The target was a DUF1488 domain-containing protein from Rhodopseudomonas.

Target sequence: MTFTSGKFRGYDGDRSVVLFSMMDDYTEVPCAISSDAMDFLDGAKRTPAAQREQQFMRLRASIEQRAEHKFVHAELEGNPAGVILRSIDFR

Starting nanobody, numbered sequentially along its chain: QVQLVESGGGVVQAGGSLRLSCAASGSDFRLGIMAWYRQAPGNVRRLVAAISADGSNKNYEDSVRGRFTISRDNAENTVSLQMNSLKPEDTAIYYCNVYSKRDGSSRYSASWGQGTQVTVSS

Co-folded model of the target and the binder:
């Protein structure tokens, strides 16, 4: 993996995403993954907010691999620019 | 290994323009994403603009969109950043960043320039 793991930053219920980061040499890349994408990967439905950190940690390798792929292909969005993963990114 | 040489920085008045350039050299590498980052004193290094290997995807930090243009010349392995309508808040060290893939490898690795100072005065 080009990046190393960064931080789990929390679940944002208003946007229905888990926020996290990935690190390269000098930068921390902001990342998000939708709750729907995590449920899709996990084979789950409507995972409660309290379980989202455990779910992320269980799926972390797959999530980070896909995030790295989008980054190296310049599929960036948001402010600050970073990687947003949705269900479509895993089909 | 890919080696990067940056140029084009300097001092300019607000409203002015600068063009940064970064040439990548090395053997047995294919170049992927190229980008410019900047770091103001006391801040983390942040993405300014990125361009995909074939040039079809470009991404810009919101504060520079419409003023800065990233481009690349794949025959010369260069990435450039045209900076127009410069503002004092654009003052920073600008770093070239290139991801490259060695022949026979499935993994990209990052290379960074040494940085070039851009100073925008009133």
């Amino acid at each position: 993996m080009t990046f190393t793991s960064g931080k789990f930053r929390g679940y944002d219920g208003d946007r229905s995403v888990v926020l996290f980061s990935m690190m390269d040499d000098y930068t921390e890349v902001p990342c998000a993954i939708s709750s729907d994408a995590m449920d899709f990967l996990d084979g789950a439905k409507r995972t409660p907010a309290a379980q989202r950190e455990q779910q992320f940690m269980r799926l972390r390798a797959s999530i980070e691999q896909r995030a790295e792929h989008k980054f190296v292909h310049a599929e960036l969005e948001g402010n600050p620019a970073g990687v947003i993963l949705r269900s479509i990114d895993f089909r | 290994q890919v080696q990067l040489v940056e140029s084009g920085g300097g001092v300019v008045q607000a409203g002015g323009s600068l063009r940064l350039s970064c040439a990548a050299s090395g053997s047995d590498f294919r170049l992927g994403i190229m980008a410019w980052y900047r770091q103001a004193p006391g801040n983390v290094r942040r993405l300014v603009a990125a361009i995909s290997a074939d040039g079809s995807n470009k991404n810009y930090e919101d504060s520079v969109r419409g003023r800065f243009t990233i481009s690349r010349d794949n025959a010369e392995n260069t990435v450039s950043l045209q900076m127009n309508s410069l503002k004092p808040e654009d003052t920073a060290i600008y770093y070239c960043n290139v991801y490259s893939k060695r022949d026979g490898s499935s993994r990209y690795s990052a290379s960074w320039g040494q940085g070039t100072q851009v100073t925008v005065s009133s």

Every structure here was a prediction, and every verdict on binding came from scoring those predicted interfaces, not from measurement.

## Trial 1: Y99L

We began in the binder's CDR3 with Y99L. The tyrosine lay against target residues T2, F3, F71 and V72 and hydrogen-bonded to the target's D24.

Predicted affinity was essentially unchanged, so the starting design remained the parent sequence. Leucine kept only the contacts with target F71 and V72, while the binder's N57 gained a hydrogen bond to the backbone of target H73, perhaps offsetting the loss.

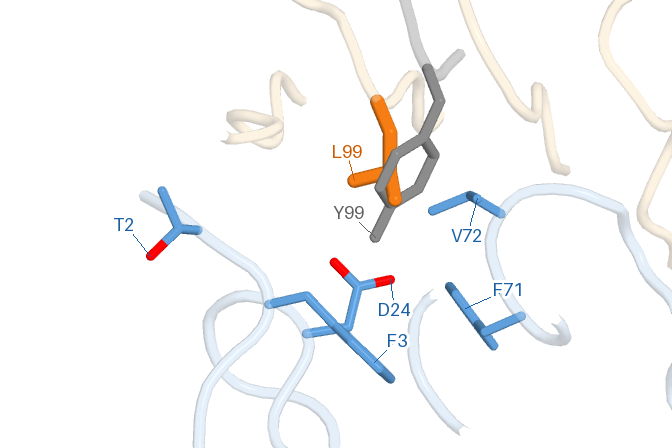
Y99L beside target T2, F3, D24, F71 and V72, with the old side chain gray, the new one orange and target residues blue. These views use one predicted model apiece and draw its polar contacts as dashes; the description keeps to bonds found in a majority of the models.

## Trial 2: Y99P

Next, Y99P put proline in place of that same tyrosine, which spanned the target's N-terminus, D24, F71 and V72.

The edit was predicted to diminish binding and was dropped. No reliable binding pose emerged. Since leucine had been tolerated, the likely trouble was proline's constrained backbone and missing amide hydrogen.

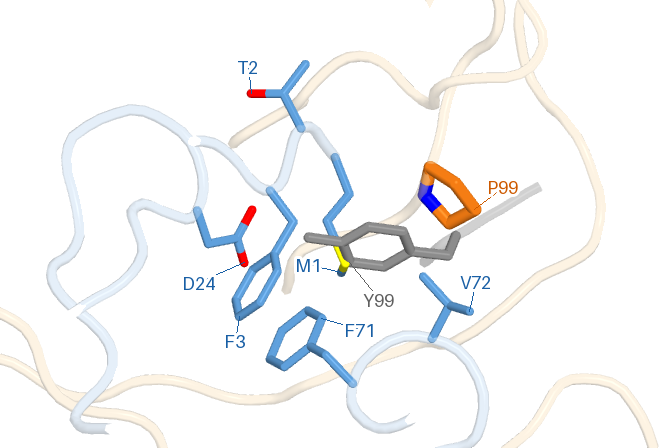
Y99P with target T2, F3, D24, F71 and V72.

## Trial 3: S52W

In CDR2, S52W replaced a small serine that only grazed the target's H73 and A74.

This variant underperformed in silico, and the parent sequence stayed. The model could not place it with confidence. Light contact need not mean spare room, and tryptophan may have crowded the end of the target's helix.

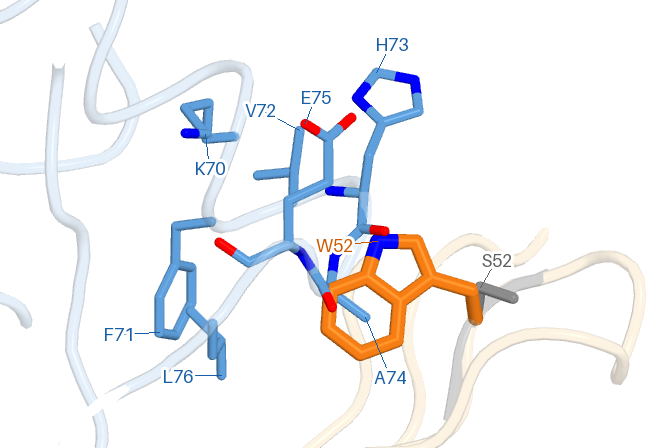
S52W superposed on the parent sequence's pose, near target V72, H73 and A74.

## Trial 4: F29A/R30I/Y99H

Three edits came together in F29A/R30I/Y99H. The binder's F29 and R30, in CDR1, had no consistent contact with the target, whereas its Y99 touched target T2, F3, D24, F71 and V72.

Predicted affinity was higher, and this became the parent sequence. Both CDR1 positions stayed off the interface. Histidine kept the packing with target T2, F3, F71 and V72 without the D24 hydrogen bond, and binder I33 gained contact with target F71. The trial could not show which edit was responsible.

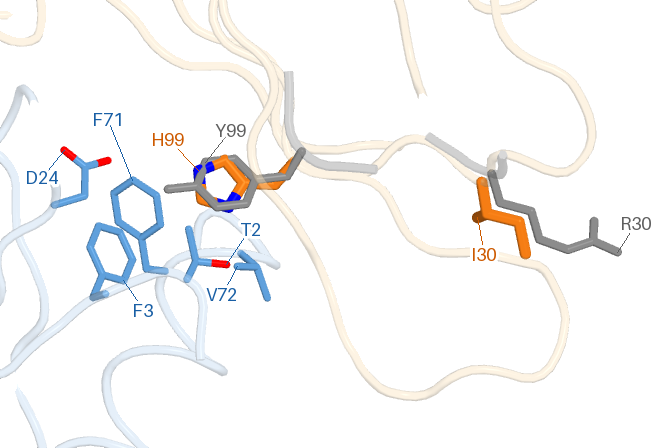
Y99H and R30I, shown with target T2, F3, D24, F71 and V72.

## Trial 5: I51V/S52G/A110L

I51V/S52G/A110L changed three binder residues on the fringe of the interface. In CDR2, I51 brushed target A74 and S52 brushed target H73 and A74, while A110 in CDR3 just reached target T2.

By the model, the variant was less likely to bind, and it was set aside. Its pose was uncertain. A looser CDR2 or an oversized leucine could have been the cause.

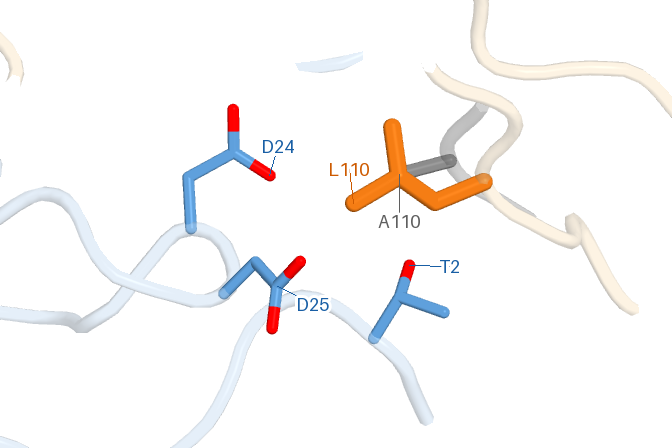
A110L with target T2, D24 and D25.

## Trial 6: S109R

S109R introduced a long, positively charged side chain in CDR3, where serine had made only glancing contact with the target's T2.

The variant was comparable by the score, so the parent sequence stood. Arginine merely skimmed target M1 and T2, suggesting that this side chain pointed largely into solvent.

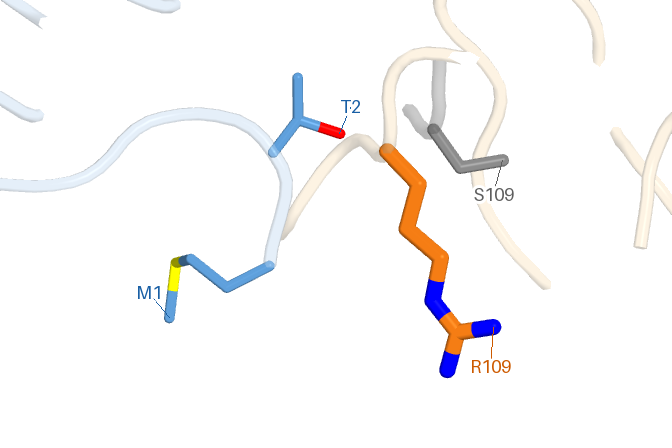
S109R near target M1 and T2.

## Trial 7: I33M/N57F/Y108W

I33M/N57F/Y108W touched all three CDRs. The binder's I33 rested on target F71, V72 and A74, with a backbone hydrogen bond to V72. Its N57 lightly met target A74 and E75, and its Y108 packed against target V72 and hydrogen-bonded through its backbone to target T2.

Predicted affinity was far lower, and none of the edits was kept. No dependable pose was found. The added bulk may have been too much, although no single edit could be blamed.

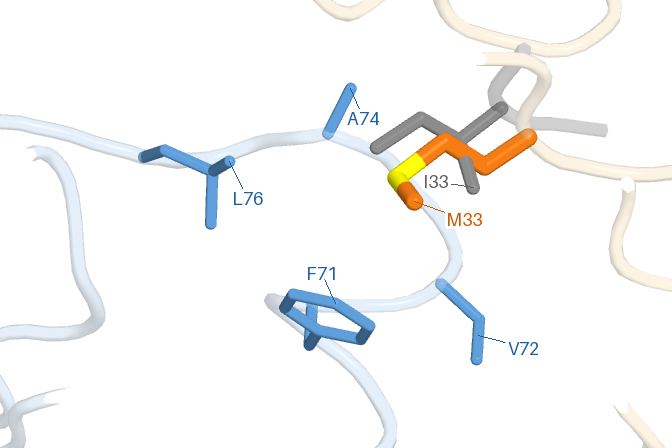
I33M with target F71, V72, A74 and L76.

## Trial 8: Y108N

Y108N exchanged that CDR3 tyrosine for a small polar residue. The tyrosine had linked the target's T2, through a backbone hydrogen bond, with the target's V72, through packing.

The edit was predicted to boost binding greatly, giving a new parent sequence. Asparagine itself only brushed target M1 and T2, but contacts shifted elsewhere. In the binder's framework, Y37 now packed against and hydrogen-bonded to target D24, and L47 met target L76. Binder R45 left target Y26, and binder N59 and D62 lost hydrogen bonds to target L76 and N79. Removing the ring probably let the nanobody settle into a better position.

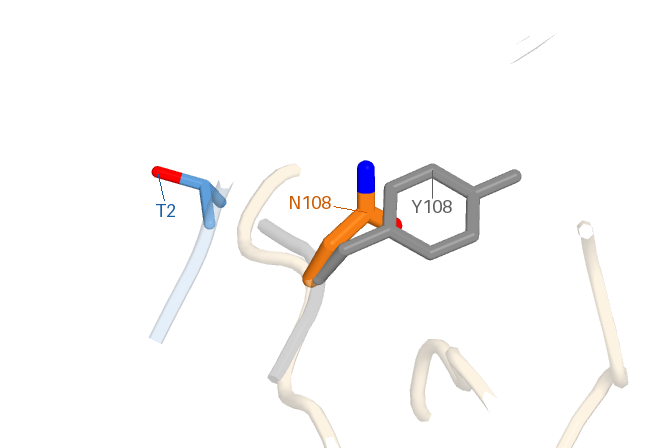
Y108N near target T2, with the old binder superposed on the new pose.

## Trial 9: I33Y

Back in CDR1, I33Y put an aromatic ring where isoleucine sat against the target's F71, V72 and A74.

It underperformed badly in silico and was discarded. The model gave no trustworthy pose. This hydrophobic patch probably suited a compact branched side chain and had no room for tyrosine.

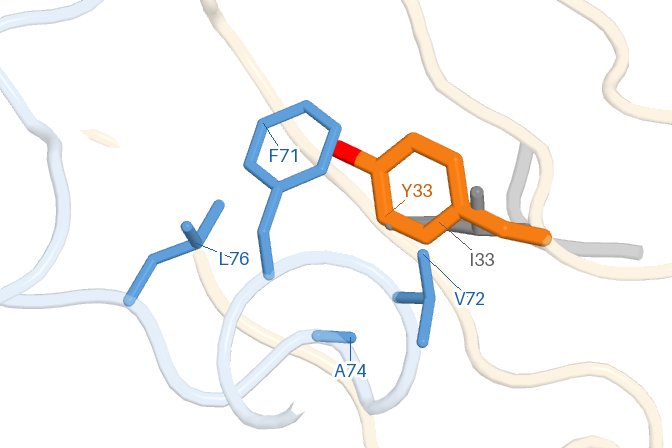
I33Y with target F71, V72, A74 and L76.

## Trial 10: S52P

S52P revisited the CDR2 serine at the edge of the target's H73 and A74.

The result was far inferior by the score, leaving the parent sequence in place. Again the pose was unresolved. With both tryptophan and proline faring poorly, serine may have mattered for the loop's shape and fit more than for its own contacts.

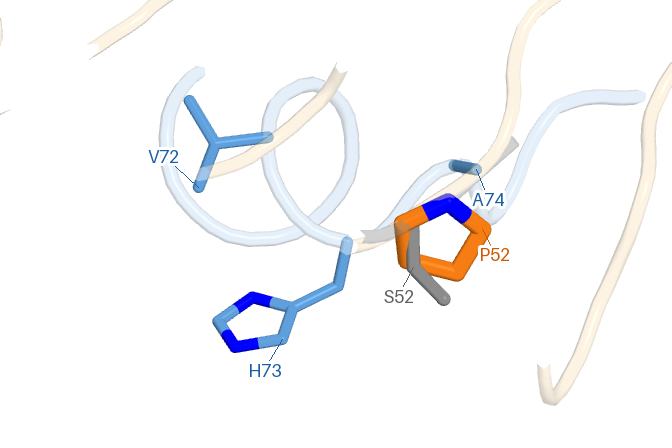
S52P beside target V72, H73 and A74.

## Trial 11: A110V

A110V added two methyl groups to a CDR3 alanine that, by now, lay in faint contact with the target's D24 and D25.

The model rated this design more likely to bind, and it became the parent sequence. Valine packed against target T2 and D25. Binder N97 gained a hydrogen bond to target D24 and binder H99 gained packing with target T2, while binder W112 lost its contact with target D24. Valine appeared to fill a small gap and help seat the neighboring polar groups.

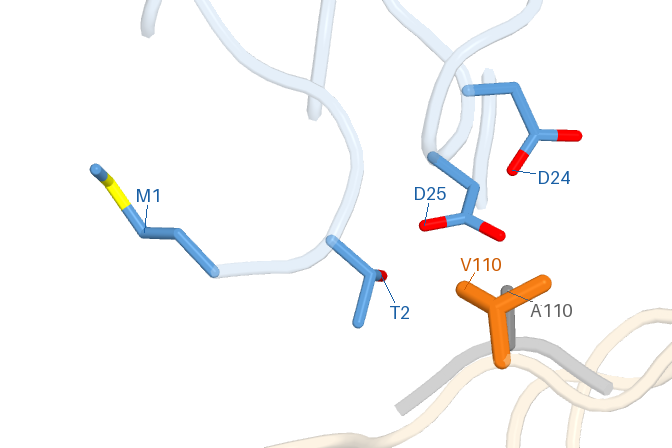
A110V with target M1, T2, D24 and D25.

## Trial 12: S52L/H99I/S109H

S52L/H99I/S109H combined a CDR2 edit with two in CDR3. Binder S52 grazed target H73 and A74, and binder S109 grazed target T2. Binder H99 hydrogen-bonded to target T2 and D24 and packed against T2 and F71.

Together they were predicted to diminish binding sharply and were not retained. No convincing pose appeared. Isoleucine could not supply histidine's side-chain hydrogen bonds, and leucine may have disturbed CDR2, but these effects were not separated.

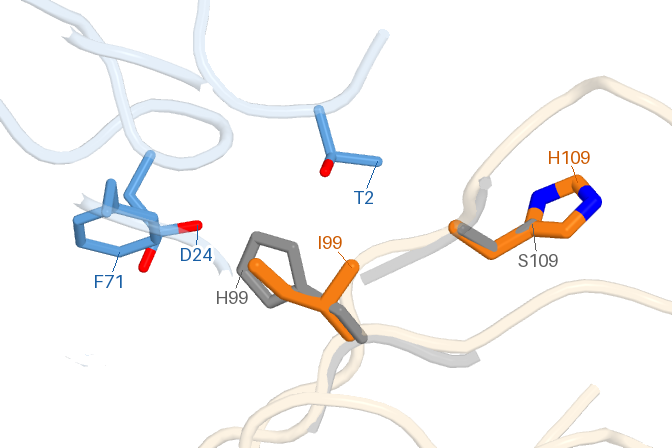
H99I and S109H superposed on the parent sequence's pose, with target T2, D24 and F71.

## Trial 13: H99Y

H99Y restored the original CDR3 tyrosine, replacing the histidine that touched target F71 and hydrogen-bonded to target T2 and D24.

Predicted affinity fell a long way, so histidine stayed. Tyrosine packed against target T2, D24, F71 and V72 and bonded to D24, but not to T2. Farther off, binder E61 lost target N79, and binder D62 lost its packing and backbone hydrogen bond with target G78. In this background, the longer side chain may have tilted the nanobody away from that loop.

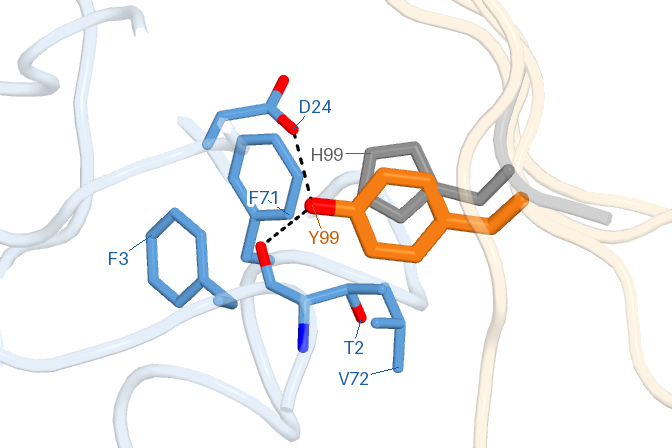
H99Y with target T2, F3, D24, F71 and V72.

## Trial 14: I33P/S52K/N108R

I33P/S52K/N108R made one edit in each CDR. Binder I33 covered target F71, V72 and A74, binder S52 skirted target H73 and A74, and binder N108 now packed against target T2.

This combination was much less likely to bind, by the model, and was abandoned. It could not be reliably positioned. Proline may have distorted CDR1, or the two long, charged side chains may not have fitted.

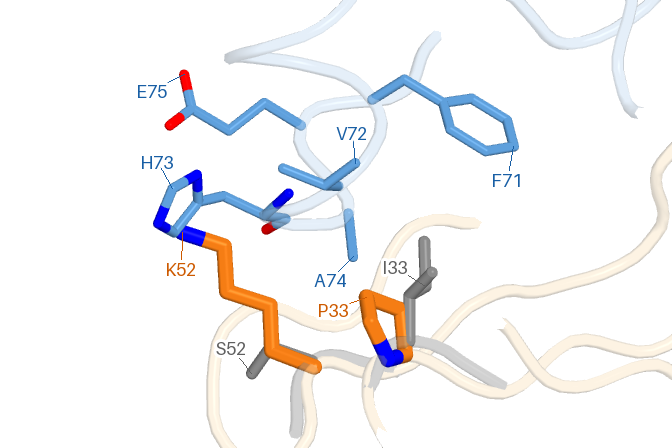
I33P and S52K superposed on the parent sequence's pose, near target F71, V72, H73 and A74.

## Trial 15: V110L

V110L lengthened by one carbon the CDR3 side chain nestled against the target's T2 and D25.

Leucine underperformed valine by a wide margin in silico and was not kept. It added contact with target D24, yet binder R45, E61 and N108 lost their packing with target T27, N79 and T2, respectively. It seemed to overfill the gap and prop the surfaces apart.

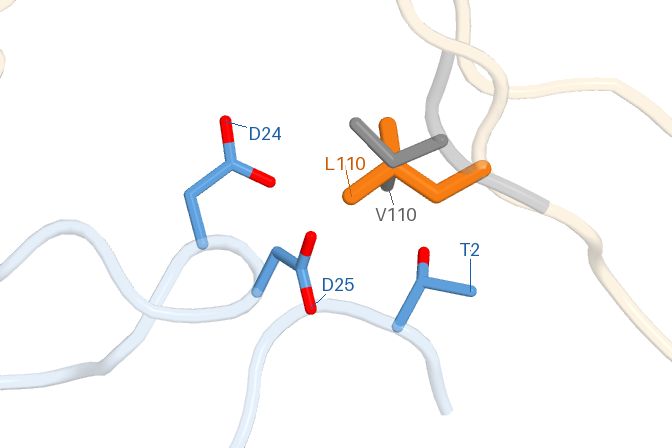
V110L with target T2, D24 and D25.

## Trial 16: I33Q

I33Q placed a polar amide in CDR1, where isoleucine met the target's nonpolar F71, V72 and A74.

By the score it was markedly inferior, and isoleucine remained. Glutamine still touched target F71 and V72 and hydrogen-bonded to the backbone of target A74, while binder E61 lost contact with target N79. The new bond probably did not repay the cost of burying a polar group there.

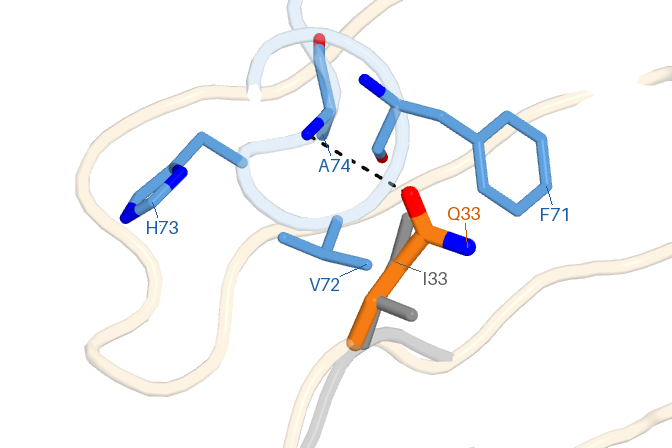
I33Q with target F71, V72, H73 and A74.

## Trial 17: I51F/S52G/V110F

I51F/S52G/V110F altered two CDR2 residues, I51 just touching target A74 and S52 just touching target H73 and A74, along with CDR3's V110, which sat against target T2 and D25.

Predicted affinity was much lower, and the parent sequence was retained. The edited CDR2 residues stayed marginal, though binder A53 gained a backbone hydrogen bond with target V72. Binder F110 packed only against target D25, and the hydrogen bonds from binder N97 to target D24 and binder H99 to target T2 disappeared. Crowding at position 110 was plausible, but the CDR2 edits may have contributed.

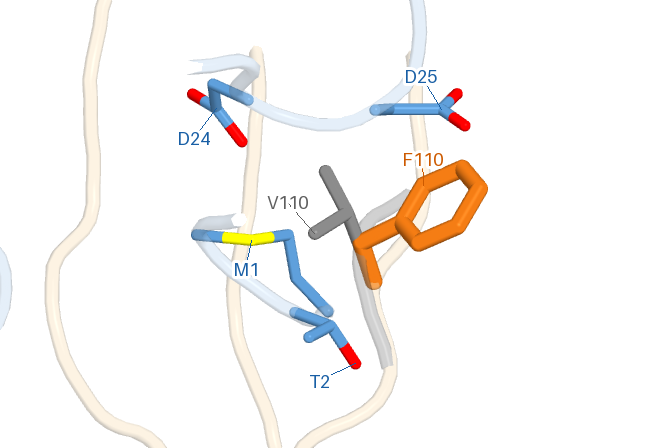
V110F with target M1, T2, D24 and D25.

## What the predictions favored

The best design came from trial 11 and carried F29A/R30I/Y99H/Y108N/A110V. It far outperformed the start in silico, with a confidently modelled interface.

Final sequence: QVQLVESGGGVVQAGGSLRLSCAASGSDAILGIMAWYRQAPGNVRRLVAAISADGSNKNYEDSVRGRFTISRDNAENTVSLQMNSLKPEDTAIYYCNVHSKRDGSSRNSVSWGQGTQVTVSS

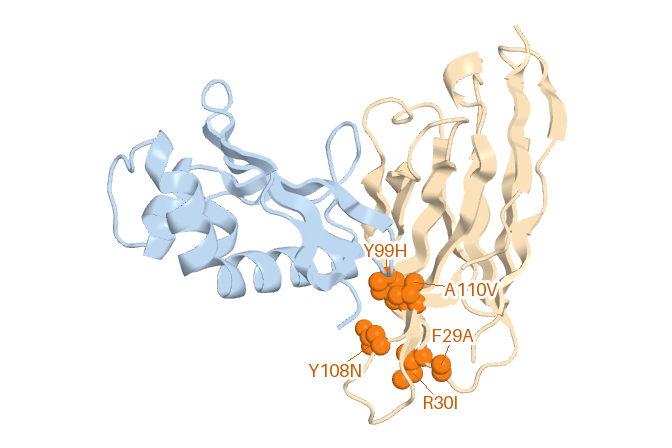
The final complex, with the target pale blue, the binder pale orange and side chains that differ from the start as orange spheres.

The predictions favored a compact hydrophobic residue, isoleucine, at binder position 33, against target F71, V72 and A74. Around target T2, D24 and D25, they favored hydrogen-bonding side chains at binder Y37, N97 and H99, with valine at 110 and a small asparagine at 108.

The binder's framework carried much of the remaining interface, with R45 and W112 on target T27, and R46, L47, E61 and D62 along the target loop from L76 to A81. In CDR2, N57 and N59 bonded to the backbone of target H73 and A74.

The changes to avoid, by the model, were aromatic or polar residues at binder position 33, replacements for serine at 52, proline or a return to tyrosine at 99, and anything larger than valine at 110. This target appeared to want closely sized side chains that let the whole nanobody face sit against it.